The target is the IIA subunit of a PTS lactose/cellobiose transporter from Entomoplasmatales, part of a bacterial system that takes up sugars while phosphorylating them. The binder is a nanobody, a single antibody domain that reaches its target mostly through three loops, CDR1, CDR2 and CDR3. Both chains are numbered sequentially from the first residue shown, so the nanobody numbers follow no antibody scheme.

Every structure and every outcome here is computed, judged from the modelled interface and not measured at the bench.

Target sequence: MEKVSTIDISMQLIGISGDSKATALVAIKKAKSGDFDKAWELCNTAKEKLTEVHKIHAEIIQTEAAGKNYDINTLYIHAQDHFTSAMIINDLAENIIELYELNKK

Starting nanobody sequence: EVQLVESGGGVVQPGGSLRLSCAASGSFDSINIMAWYRQAPGKQRELVALILSDGFIYSADSVKGRFTISRVNAKDTVYLQMNSLRPEDTALYYCYMFIPSGDGGGPYWGQGTLVTVSS

A model of the two together, with the target as the first chain:
Amino acid sequence: MEKVSTIDISMQLIGISGDSKATALVAIKKAKSGDFDKAWELCNTAKEKLTEVHKIHAEIIQTEAAGKNYDINTLYIHAQDHFTSAMIINDLAENIIELYELNKK
Amino acid sequence: EVQLVESGGGVVQPGGSLRLSCAASGSFDSINIMAWYRQAPGKQRELVALILSDGFIYSADSVKGRFTISRVNAKDTVYLQMNSLRPEDTALYYCYMFIPSGDGGGPYWGQGTLVTVSS
Repeated sequence: MEKVSTIDISMQLIGISGDSKATALVAIKKAKSGDFDKAWELCNTAKEKLTEVHKIHAEIIQTEAAGKNYDINTLYIHAQDHFTSAMIINDLAENIIELYELNKK
Repeated sequence: EVQLVESGGGVVQPGGSLRLSCAASGSFDSINIMAWYRQAPGKQRELVALILSDGFIYSADSVKGRFTISRVNAKDTVYLQMNSLRPEDTALYYCYMFIPSGDGGGPYWGQGTLVTVSS
């Protein structure tokens, strides 16, 4: 039985997750410098990018529930690590921005 | 505008070697994906190899042991060392990079460099 390729999905997961993570890290830097309006704008942008990744995951779950098999390889496994890392950084970014706001004067 | 500039393609005999290179125009803090794709006549474009900013490397089964991908971050440059070339490696080779950006990151493609393996 032929397996469904995961290369395109993996490239999307890594790319979009990395973009979300980078955006969240910049949001933290803006909070550190006191620019909280921009920090929250970027934090929200990072979350929106992560919503795209969640949609890709929903499609994967539906495809497997329908009985189709994805090709699971080291690239696909590593792509999941990038997605998880982006989720963690996004959750932390909110808290770090709030801490900077609490510490102003 | 980011431009990817490939070089190193050419005509080579079976068993020969070529080294492809690709540099991004500009200067970037991080490029999270650098990759090579190829497209042979009448076939779909396929991933050949990739290297991530964290050092992770992946290569297609058809090229494992023969092709080596590497990157030099200070130059925003990716390389593909192609050894033991076969006629089936004949293709247009495309550079690919994903460059994160706070205002619109995304994938970039080169124009392609032709590799021909023929006796």

In the starting model, the nanobody sits on helical surfaces of the target. The binder's Ile33 (CDR1), Tyr37 (framework) and Tyr96 (CDR3) all rest on the target's Met11, and Ile33 also touches Ile14. From CDR2, Leu50 covers Met11 and Leu75, Leu52 meets Ile14, Phe56 lies over Thr74, Leu75 and His78, and Tyr58 touches Leu75. Framework Leu47 reaches Ile7. The polar contacts come from Asn32, whose side chain hydrogen-bonds to the backbone of Ile14, from Asp54, which bonds to His78 and His82, and from the backbone of Ser101, which bonds to Asp19. Phe98 in CDR3 touches only Gly15. This design is the first incumbent, and each variant below is compared with the incumbent of its moment.

### Variant 1: Ile33→Lys + Ser101→Gly

Q: Explain how Ile33→Lys + Ser101→Gly changes binding to the target.

A: It erodes binding, by a large predicted margin, and the starting design stays the incumbent. Ile33 in CDR1 begins against the target's Met11 and Ile14, while Ser101 in CDR3 offers a backbone hydrogen bond to Asp19. With both changed, the model no longer settles on a trustworthy placement, so there are no new contacts to read. A likely contributor is the charged lysine, which suits a greasy contact poorly, but the pair is not separated here.

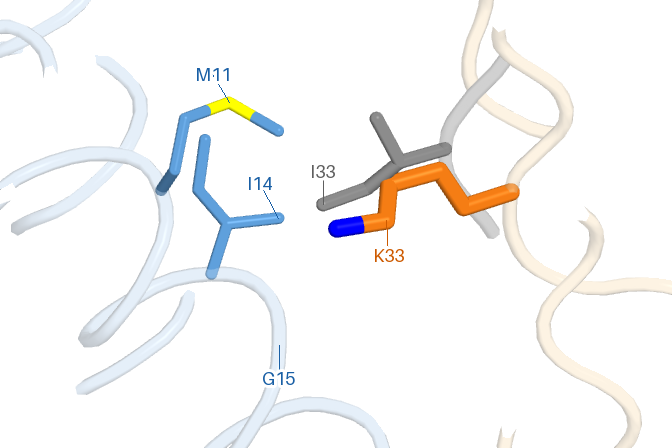
Close-up of Ile33→Lys near the target's Met11, Ile14 and Gly15, with the old side chain in gray, the new one in orange and target residues in blue. Throughout, dashed lines are the polar contacts of just the one model drawn; the text counts only contacts that most of the models share.

### Variant 2: Phe98→Trp

Q: What's the effect of Phe98→Trp on binding to the target?

A: Positive, as a prediction: the gain is plain, and Trp98 joins the incumbent. Phe98, in CDR3, touches only the target's Gly15. Trp98 covers Gln12, Gly15 and Ile16, and its side chain hydrogen-bonds to the backbone of Gly15 and to Asp19. The probable reason is that tryptophan is larger than phenylalanine and, unlike it, can also form a hydrogen bond.

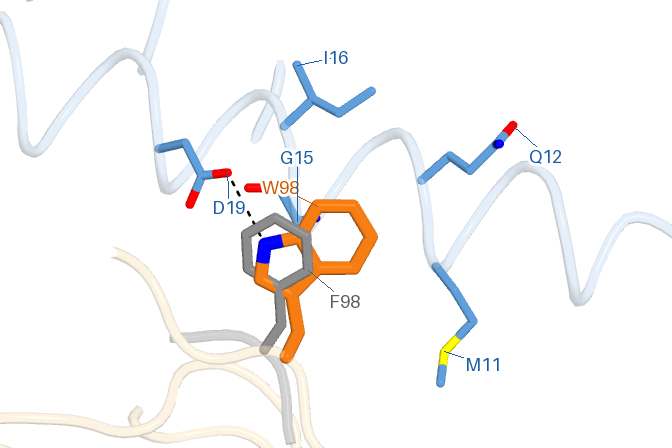
Close-up of Phe98→Trp beside the target's Met11, Gln12, Gly15, Ile16 and Asp19.

### Variant 3: Trp98→Glu

Q: Classify the effect of Trp98→Glu on binding to the target as increased, decreased, or unchanged.

A: Decreased, according to the model, and plainly so; the incumbent keeps Trp98. Glu98 only grazes the target's Gly15, and both hydrogen bonds of the tryptophan are gone. The binder's Asn32 and Tyr37 also lose their contacts with Ile14 and Met11, while Ser101 regains a bond to Asp19. Glutamate lacks the aromatic surface and brings a negative charge close to the target's own Asp19, which probably counts against it.

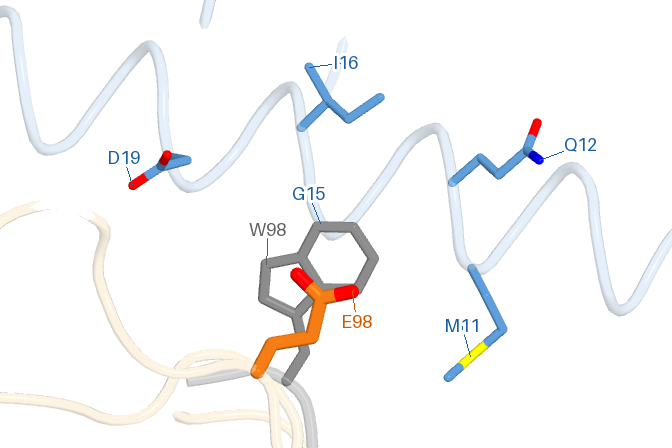
Close-up of Trp98→Glu beside the target's Met11, Gln12, Gly15, Ile16 and Asp19.

### Variant 4: Ser101→Leu

Q: Comment on whether Ser101→Leu favours or disfavours binding to the target.

A: It does neither, as far as the prediction can tell, and the incumbent keeps Ser101. In the current model this CDR3 serine makes only slight contact with the target's Thr23, and Leu101 makes no lasting contact at all. Little is lost because little was there, and the added greasy side chain finds nothing on the target to cover.

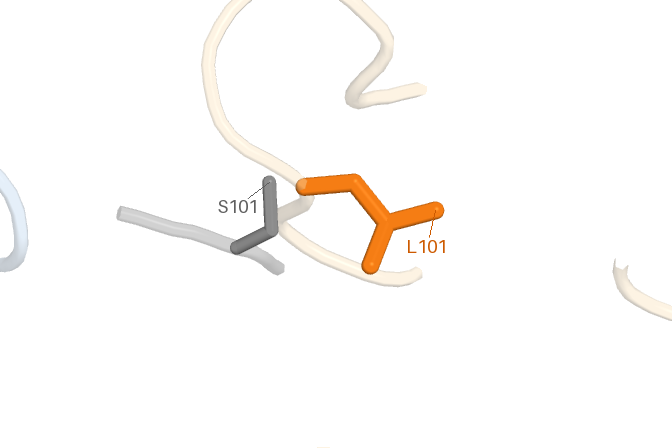
Close-up of Ser101→Leu, with no target residue close enough to be drawn.

### Variant 5: Trp98→Glu + Gly105→Ser

Q: Explain how Trp98→Glu + Gly105→Ser changes binding to the target.

A: It erodes binding, with a large predicted loss, so neither substitution is kept. Both positions are in CDR3. Glu98 still rests on the target's Gly15 but gives up Gln12, Ile16 and both hydrogen bonds. Gly105 has only a faint contact with Asp19, and Ser105 has none that lasts. Tyr58 also lets go of Ile7. Trp98→Glu alone already costs binding in variant 3; the fall is larger with Ser105 present, though the contacts do not show why.

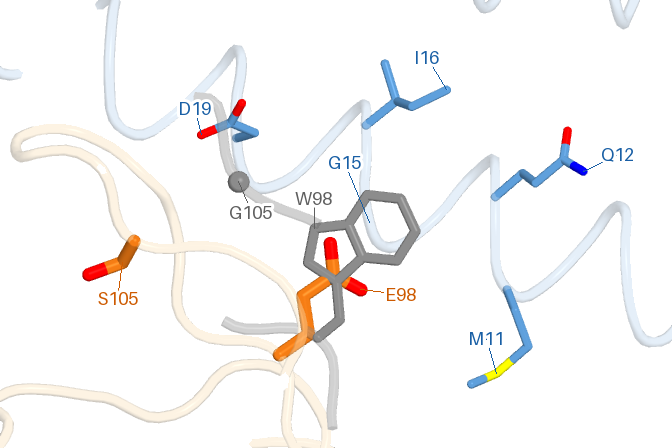
Close-up of Trp98→Glu, from the variant that also carries Gly105→Ser, beside the target's Met11, Gln12, Gly15, Ile16 and Asp19.

### Variant 6: Leu52→Ile + Pro100→Tyr

Q: What's the effect of Leu52→Ile + Pro100→Tyr on binding to the target?

A: Positive, on the model's estimate. The improvement is plain, and both substitutions enter the incumbent. In CDR2, Ile52 keeps the contact that Leu52 had with the target's Ile14. In CDR3, Pro100 touches Asp19, whereas Tyr100 covers Asp19 and Ala22 and hydrogen-bonds to Thr23. The visible gains are all at position 100, where tyrosine offers an aromatic ring and a hydroxyl group, but the two changes are not tested apart.

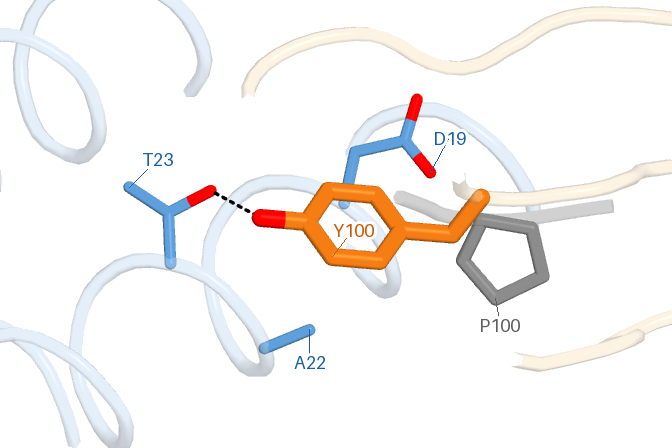
Close-up of Pro100→Tyr beside the target's Asp19, Ala22 and Thr23.

### Variant 7: Asp54→His + Trp98→Ser

Q: Classify the effect of Asp54→His + Trp98→Ser on binding to the target as increased, decreased, or unchanged.

A: Decreased, with a large predicted drop; the incumbent is unchanged. In CDR2, Asp54 hydrogen-bonds to the target's His78 and His82, and His54 holds on to neither. In CDR3, Ser98 just brushes Gly15 where Trp98 had broad contact and two hydrogen bonds. Tyr58 and Tyr100 each lose a contact as well. Serine is probably too small to replace tryptophan, and histidine lacks aspartate's negative charge, but the share owed to each is unknown.

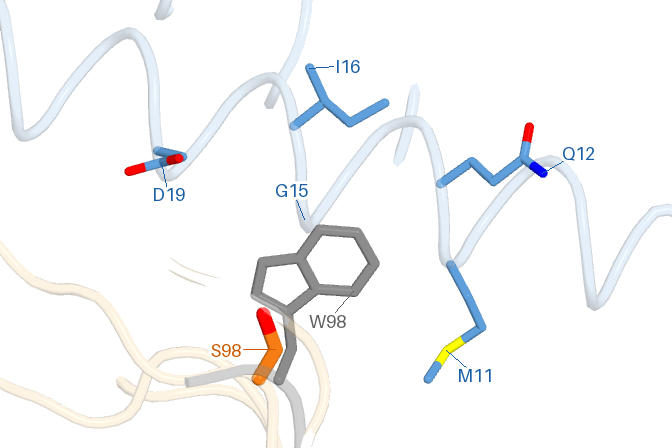
Close-up of Trp98→Ser, from the variant that also carries Asp54→His, beside the target's Met11, Gln12, Gly15, Ile16 and Asp19.

### Variant 8: Gly104→Val

Q: Comment on whether Gly104→Val favours or disfavours binding to the target.

A: It does neither in the prediction, and Gly104 stays in the incumbent. This CDR3 residue has a marginal contact with the target's Lys49 before the substitution and the same marginal contact after it. Valine is larger and greasier than glycine, yet the model finds no new surface for it, which fits the flat result.

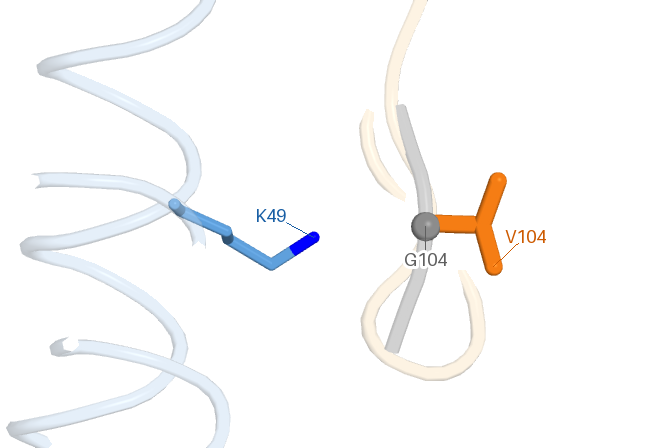
Close-up of Gly104→Val beside the target's Lys49.

### Variant 9: Phe56→Pro + Tyr58→Leu

Q: Explain how Phe56→Pro + Tyr58→Leu changes binding to the target.

A: It erodes binding, and the predicted loss is large, so both CDR2 aromatics remain. Phe56 spans the target's Thr74, Leu75 and His78, but Pro56 keeps only His78. Tyr58 touches Ile7, Asn73 and Leu75, but Leu58 keeps only Leu75. Two aromatic rings give way to smaller side chains, and the lost coverage is a reasonable explanation. Which position matters more cannot be read from this pair.

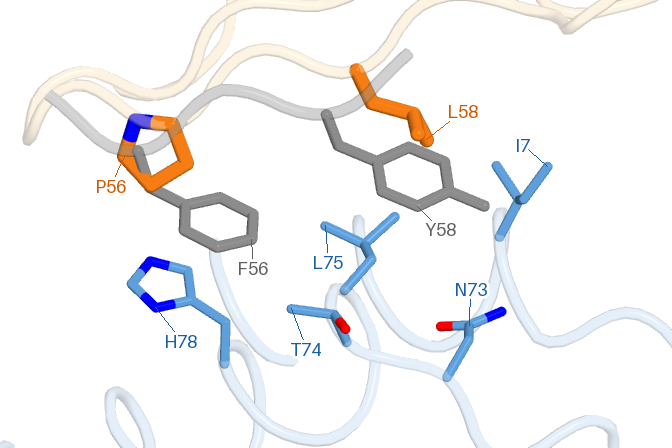
Close-up of Phe56→Pro and Tyr58→Leu beside the target's Ile7, Asn73, Thr74, Leu75 and His78.

### Variant 10: Phe56→Leu + Asp103→Asn

Q: What's the effect of Phe56→Leu + Asp103→Asn on binding to the target?

A: Negative, in the model's view, by a plain margin; the incumbent stands. Leu56 in CDR2 stays on the target's His78 but leaves Thr74 and Leu75. In CDR3, the backbone of Asp103 hydrogen-bonds to Lys49, and Asn103 has only slight contact with Leu42 and Lys49. Tyr58 also loses Ile7 and Asn73. Leucine is greasy but has no ring, so reduced coverage may explain part of the loss, with the contribution of Asn103 left open.

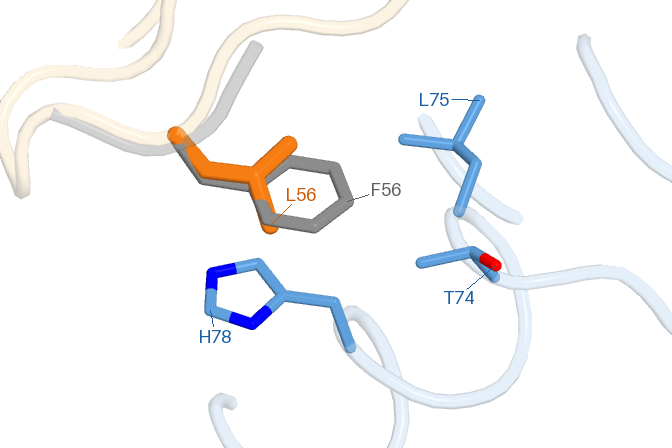
Close-up of Phe56→Leu, from the variant that also carries Asp103→Asn, beside the target's Thr74, Leu75 and His78.

### Variant 11: Asn32→Gly

Q: Classify the effect of Asn32→Gly on binding to the target as increased, decreased, or unchanged.

A: Decreased, by prediction, and plainly; Asn32 stays. This CDR1 side chain hydrogen-bonds to the backbone of the target's Ile14, and glycine has no side chain with which to do so. Nearby, Tyr100 trades its contacts with Ala22 and Thr23 for Gly18 and the backbone of Gly15. That exchange does not appear to make up for the lost bond.

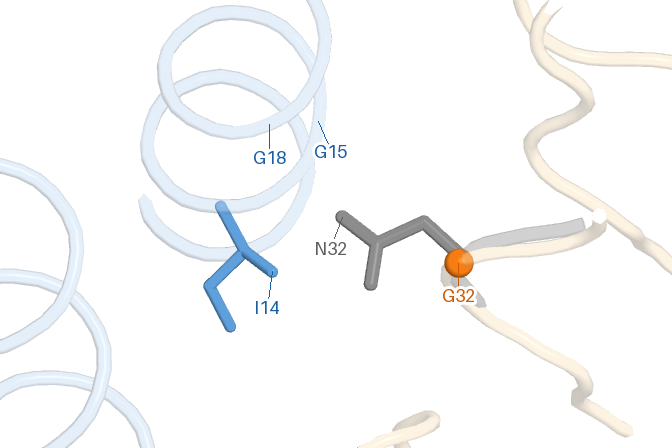
Close-up of Asn32→Gly beside the target's Ile14, Gly15 and Gly18.

### Variant 12: Phe56→Thr

Q: Comment on whether Phe56→Thr favours or disfavours binding to the target.

A: It disfavours binding, with a plain predicted loss, and Phe56 remains. Here the CDR2 position is changed alone. Thr56 stays against the target's His78 and even gains a hydrogen bond to it, but it gives up Thr74 and Leu75, and Tyr58 loses Asn73. The new polar contact seems not to repay the lost aromatic surface.

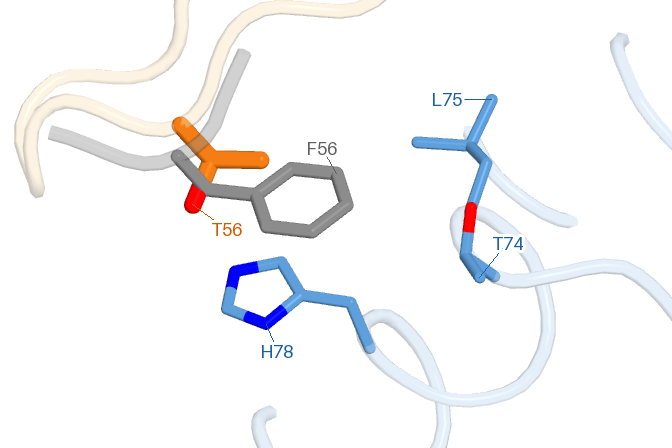
Close-up of Phe56→Thr beside the target's Thr74, Leu75 and His78.

### Variant 13: Asn32→Trp + Leu50→Val

Q: Explain how Asn32→Trp + Leu50→Val changes binding to the target.

A: It boosts binding, by a plain predicted margin, and both substitutions join the incumbent. In CDR1, Trp32 gives up the bond to the backbone of Ile14 but covers the target's Gly15, Gly18 and Ala22 and hydrogen-bonds to Asp19. In CDR2, Val50 keeps Met11 and Leu75. Leu47 gains Met11, while Tyr58 loses Ile7. The broad tryptophan is the likelier source of the gain, though the pair is only tested together.

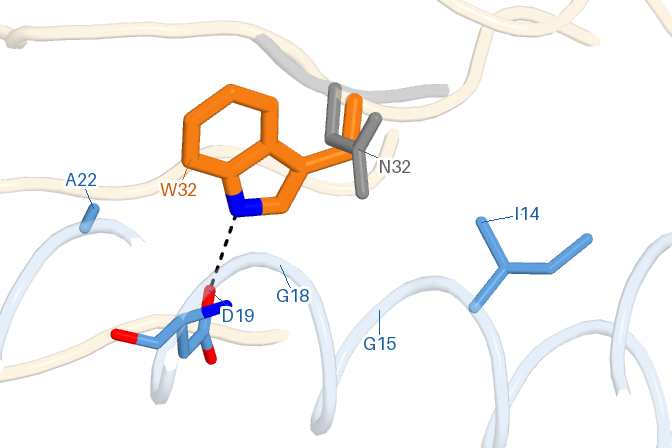
Close-up of Asn32→Trp, from the variant that also carries Leu50→Val, beside the target's Ile14, Gly15, Gly18, Asp19 and Ala22.

### Variant 14: Trp32→Val

Q: What's the effect of Trp32→Val on binding to the target?

A: Negative, the model expects, and plainly so; Trp32 stays. Val32 only skims the target's Ile14, Gly15 and Gly18, and the hydrogen bond to Asp19 disappears. Trp98 also loses Gln12. Valine is greasy but small and cannot hydrogen-bond through its side chain, which probably explains the loss.

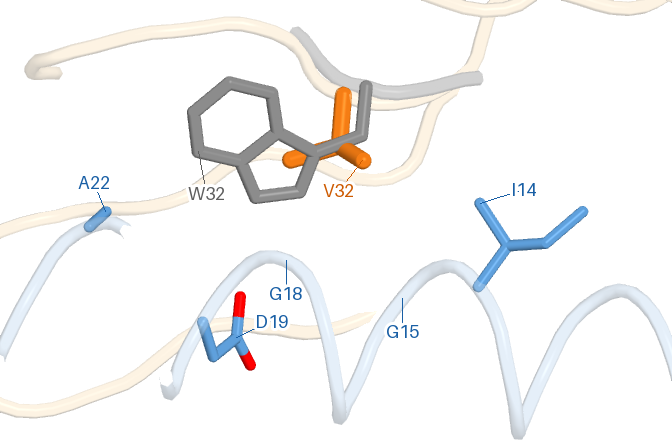
Close-up of Trp32→Val beside the target's Ile14, Gly15, Gly18, Asp19 and Ala22.

### Variant 15: Tyr58→His

Q: Classify the effect of Tyr58→His on binding to the target as increased, decreased, or unchanged.

A: Unchanged, within what the prediction can resolve, and the incumbent keeps Tyr58. In CDR2, Tyr58 rests on the target's Asn73 and Leu75; His58 keeps Leu75 and drops Asn73. Histidine is also a ring, so it may preserve enough of the contact, and the Asn73 touch seems to carry little weight.

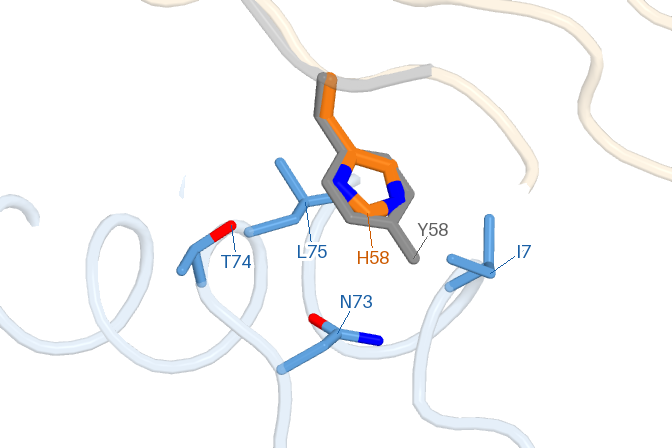
Close-up of Tyr58→His beside the target's Ile7, Asn73, Thr74 and Leu75.

### Variant 16: Phe56→Gln + Trp98→Glu

Q: Comment on whether Phe56→Gln + Trp98→Glu favours or disfavours binding to the target.

A: It disfavours binding, with a large predicted loss, and neither change is kept. Gln56 in CDR2 retains only the target's His78, and Glu98 in CDR3 retains only Gly15. The whole nanobody shifts in the model: Trp32 loses Gly15 and Asp19, Ile33 loses Met11, and Tyr58 picks up Ile7. Replacing two aromatic anchors with polar side chains plausibly loosens the fit, but the shares cannot be divided.

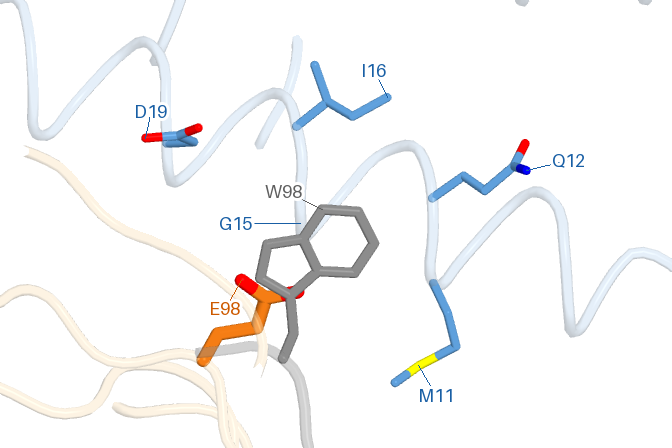
Close-up of Trp98→Glu, from the variant that also carries Phe56→Gln, beside the target's Met11, Gln12, Gly15, Ile16 and Asp19.

### Variant 17: Tyr58→Ala

Q: Explain how Tyr58→Ala changes binding to the target.

A: It leaves binding as is, by the model's reckoning, and Tyr58 stays in the incumbent. Ala58 has no lasting contact with the target, so the touches on Asn73 and Leu75 are lost. That this costs nothing noticeable suggests the tyrosine adds little here, perhaps because neighbouring residues such as Phe56 and Val50 already cover Leu75.

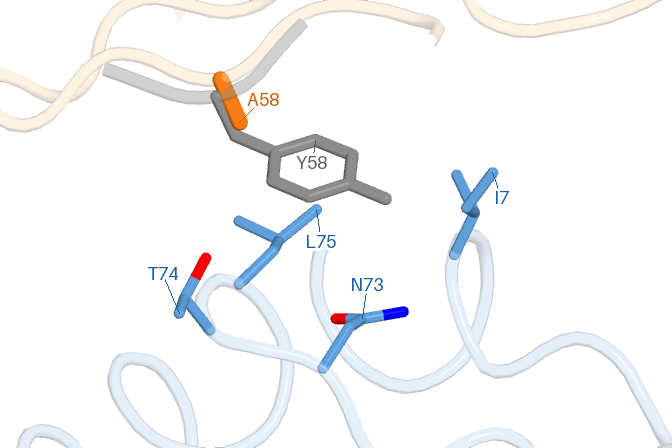
Close-up of Tyr58→Ala beside the target's Ile7, Asn73, Thr74 and Leu75.

### The final design

The overall best is the incumbent from variant 13. It carries Asn32→Trp, Leu50→Val, Leu52→Ile, Phe98→Trp and Pro100→Tyr, and it is predicted to bind far better than the starting design, with a confidently modelled interface. Whether it binds in reality is unknown.

Final nanobody sequence: EVQLVESGGGVVQPGGSLRLSCAASGSFDSIWIMAWYRQAPGKQRELVAVIISDGFIYSADSVKGRFTISRVNAKDTVYLQMNSLRPEDTALYYCYMWIYSGDGGGPYWGQGTLVTVSS

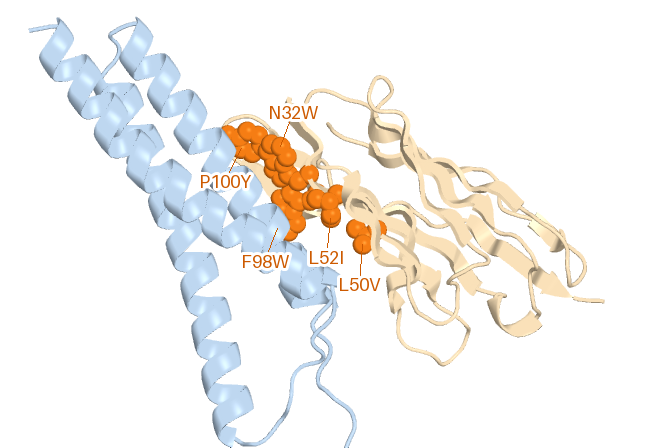
The whole final complex, with the target in pale blue, the binder in pale orange and the side chains that differ from the start as orange spheres.

### What this target wants from a binder

The predictions favor large aromatic side chains that can also hydrogen-bond around the target's Gly15 and Asp19. Position 98 is the clearest case: tryptophan beats phenylalanine and glutamate in single changes, and serine falls in a pair. At position 32, tryptophan beats valine directly, and asparagine beats glycine; tryptophan's advantage over asparagine comes with Leu50→Val alongside. Tyrosine at position 100 looks useful beside Asp19, Ala22 and Thr23, though it arrived together with Leu52→Ile.

Position 56 favors phenylalanine over Thr74, Leu75 and His78. Threonine loses on its own, and leucine, proline and glutamine lose in company. The greasy patch at Met11 and Ile14 appears to suit Ile33, Val50 and Ile52, and a charge at position 33 looks risky, though lysine was tried only with a second change. Asp54 is worth keeping for its bonds to His78 and His82, with similar doubt.

Some positions seem to leave room. Histidine or alanine at 58, valine at 104 and leucine at 101 change little when made alone, so these sites may be freer for other design needs. What the predictions advise against is trading the aromatic anchors at 32, 56 and 98 for small or polar side chains, above all two anchors at once.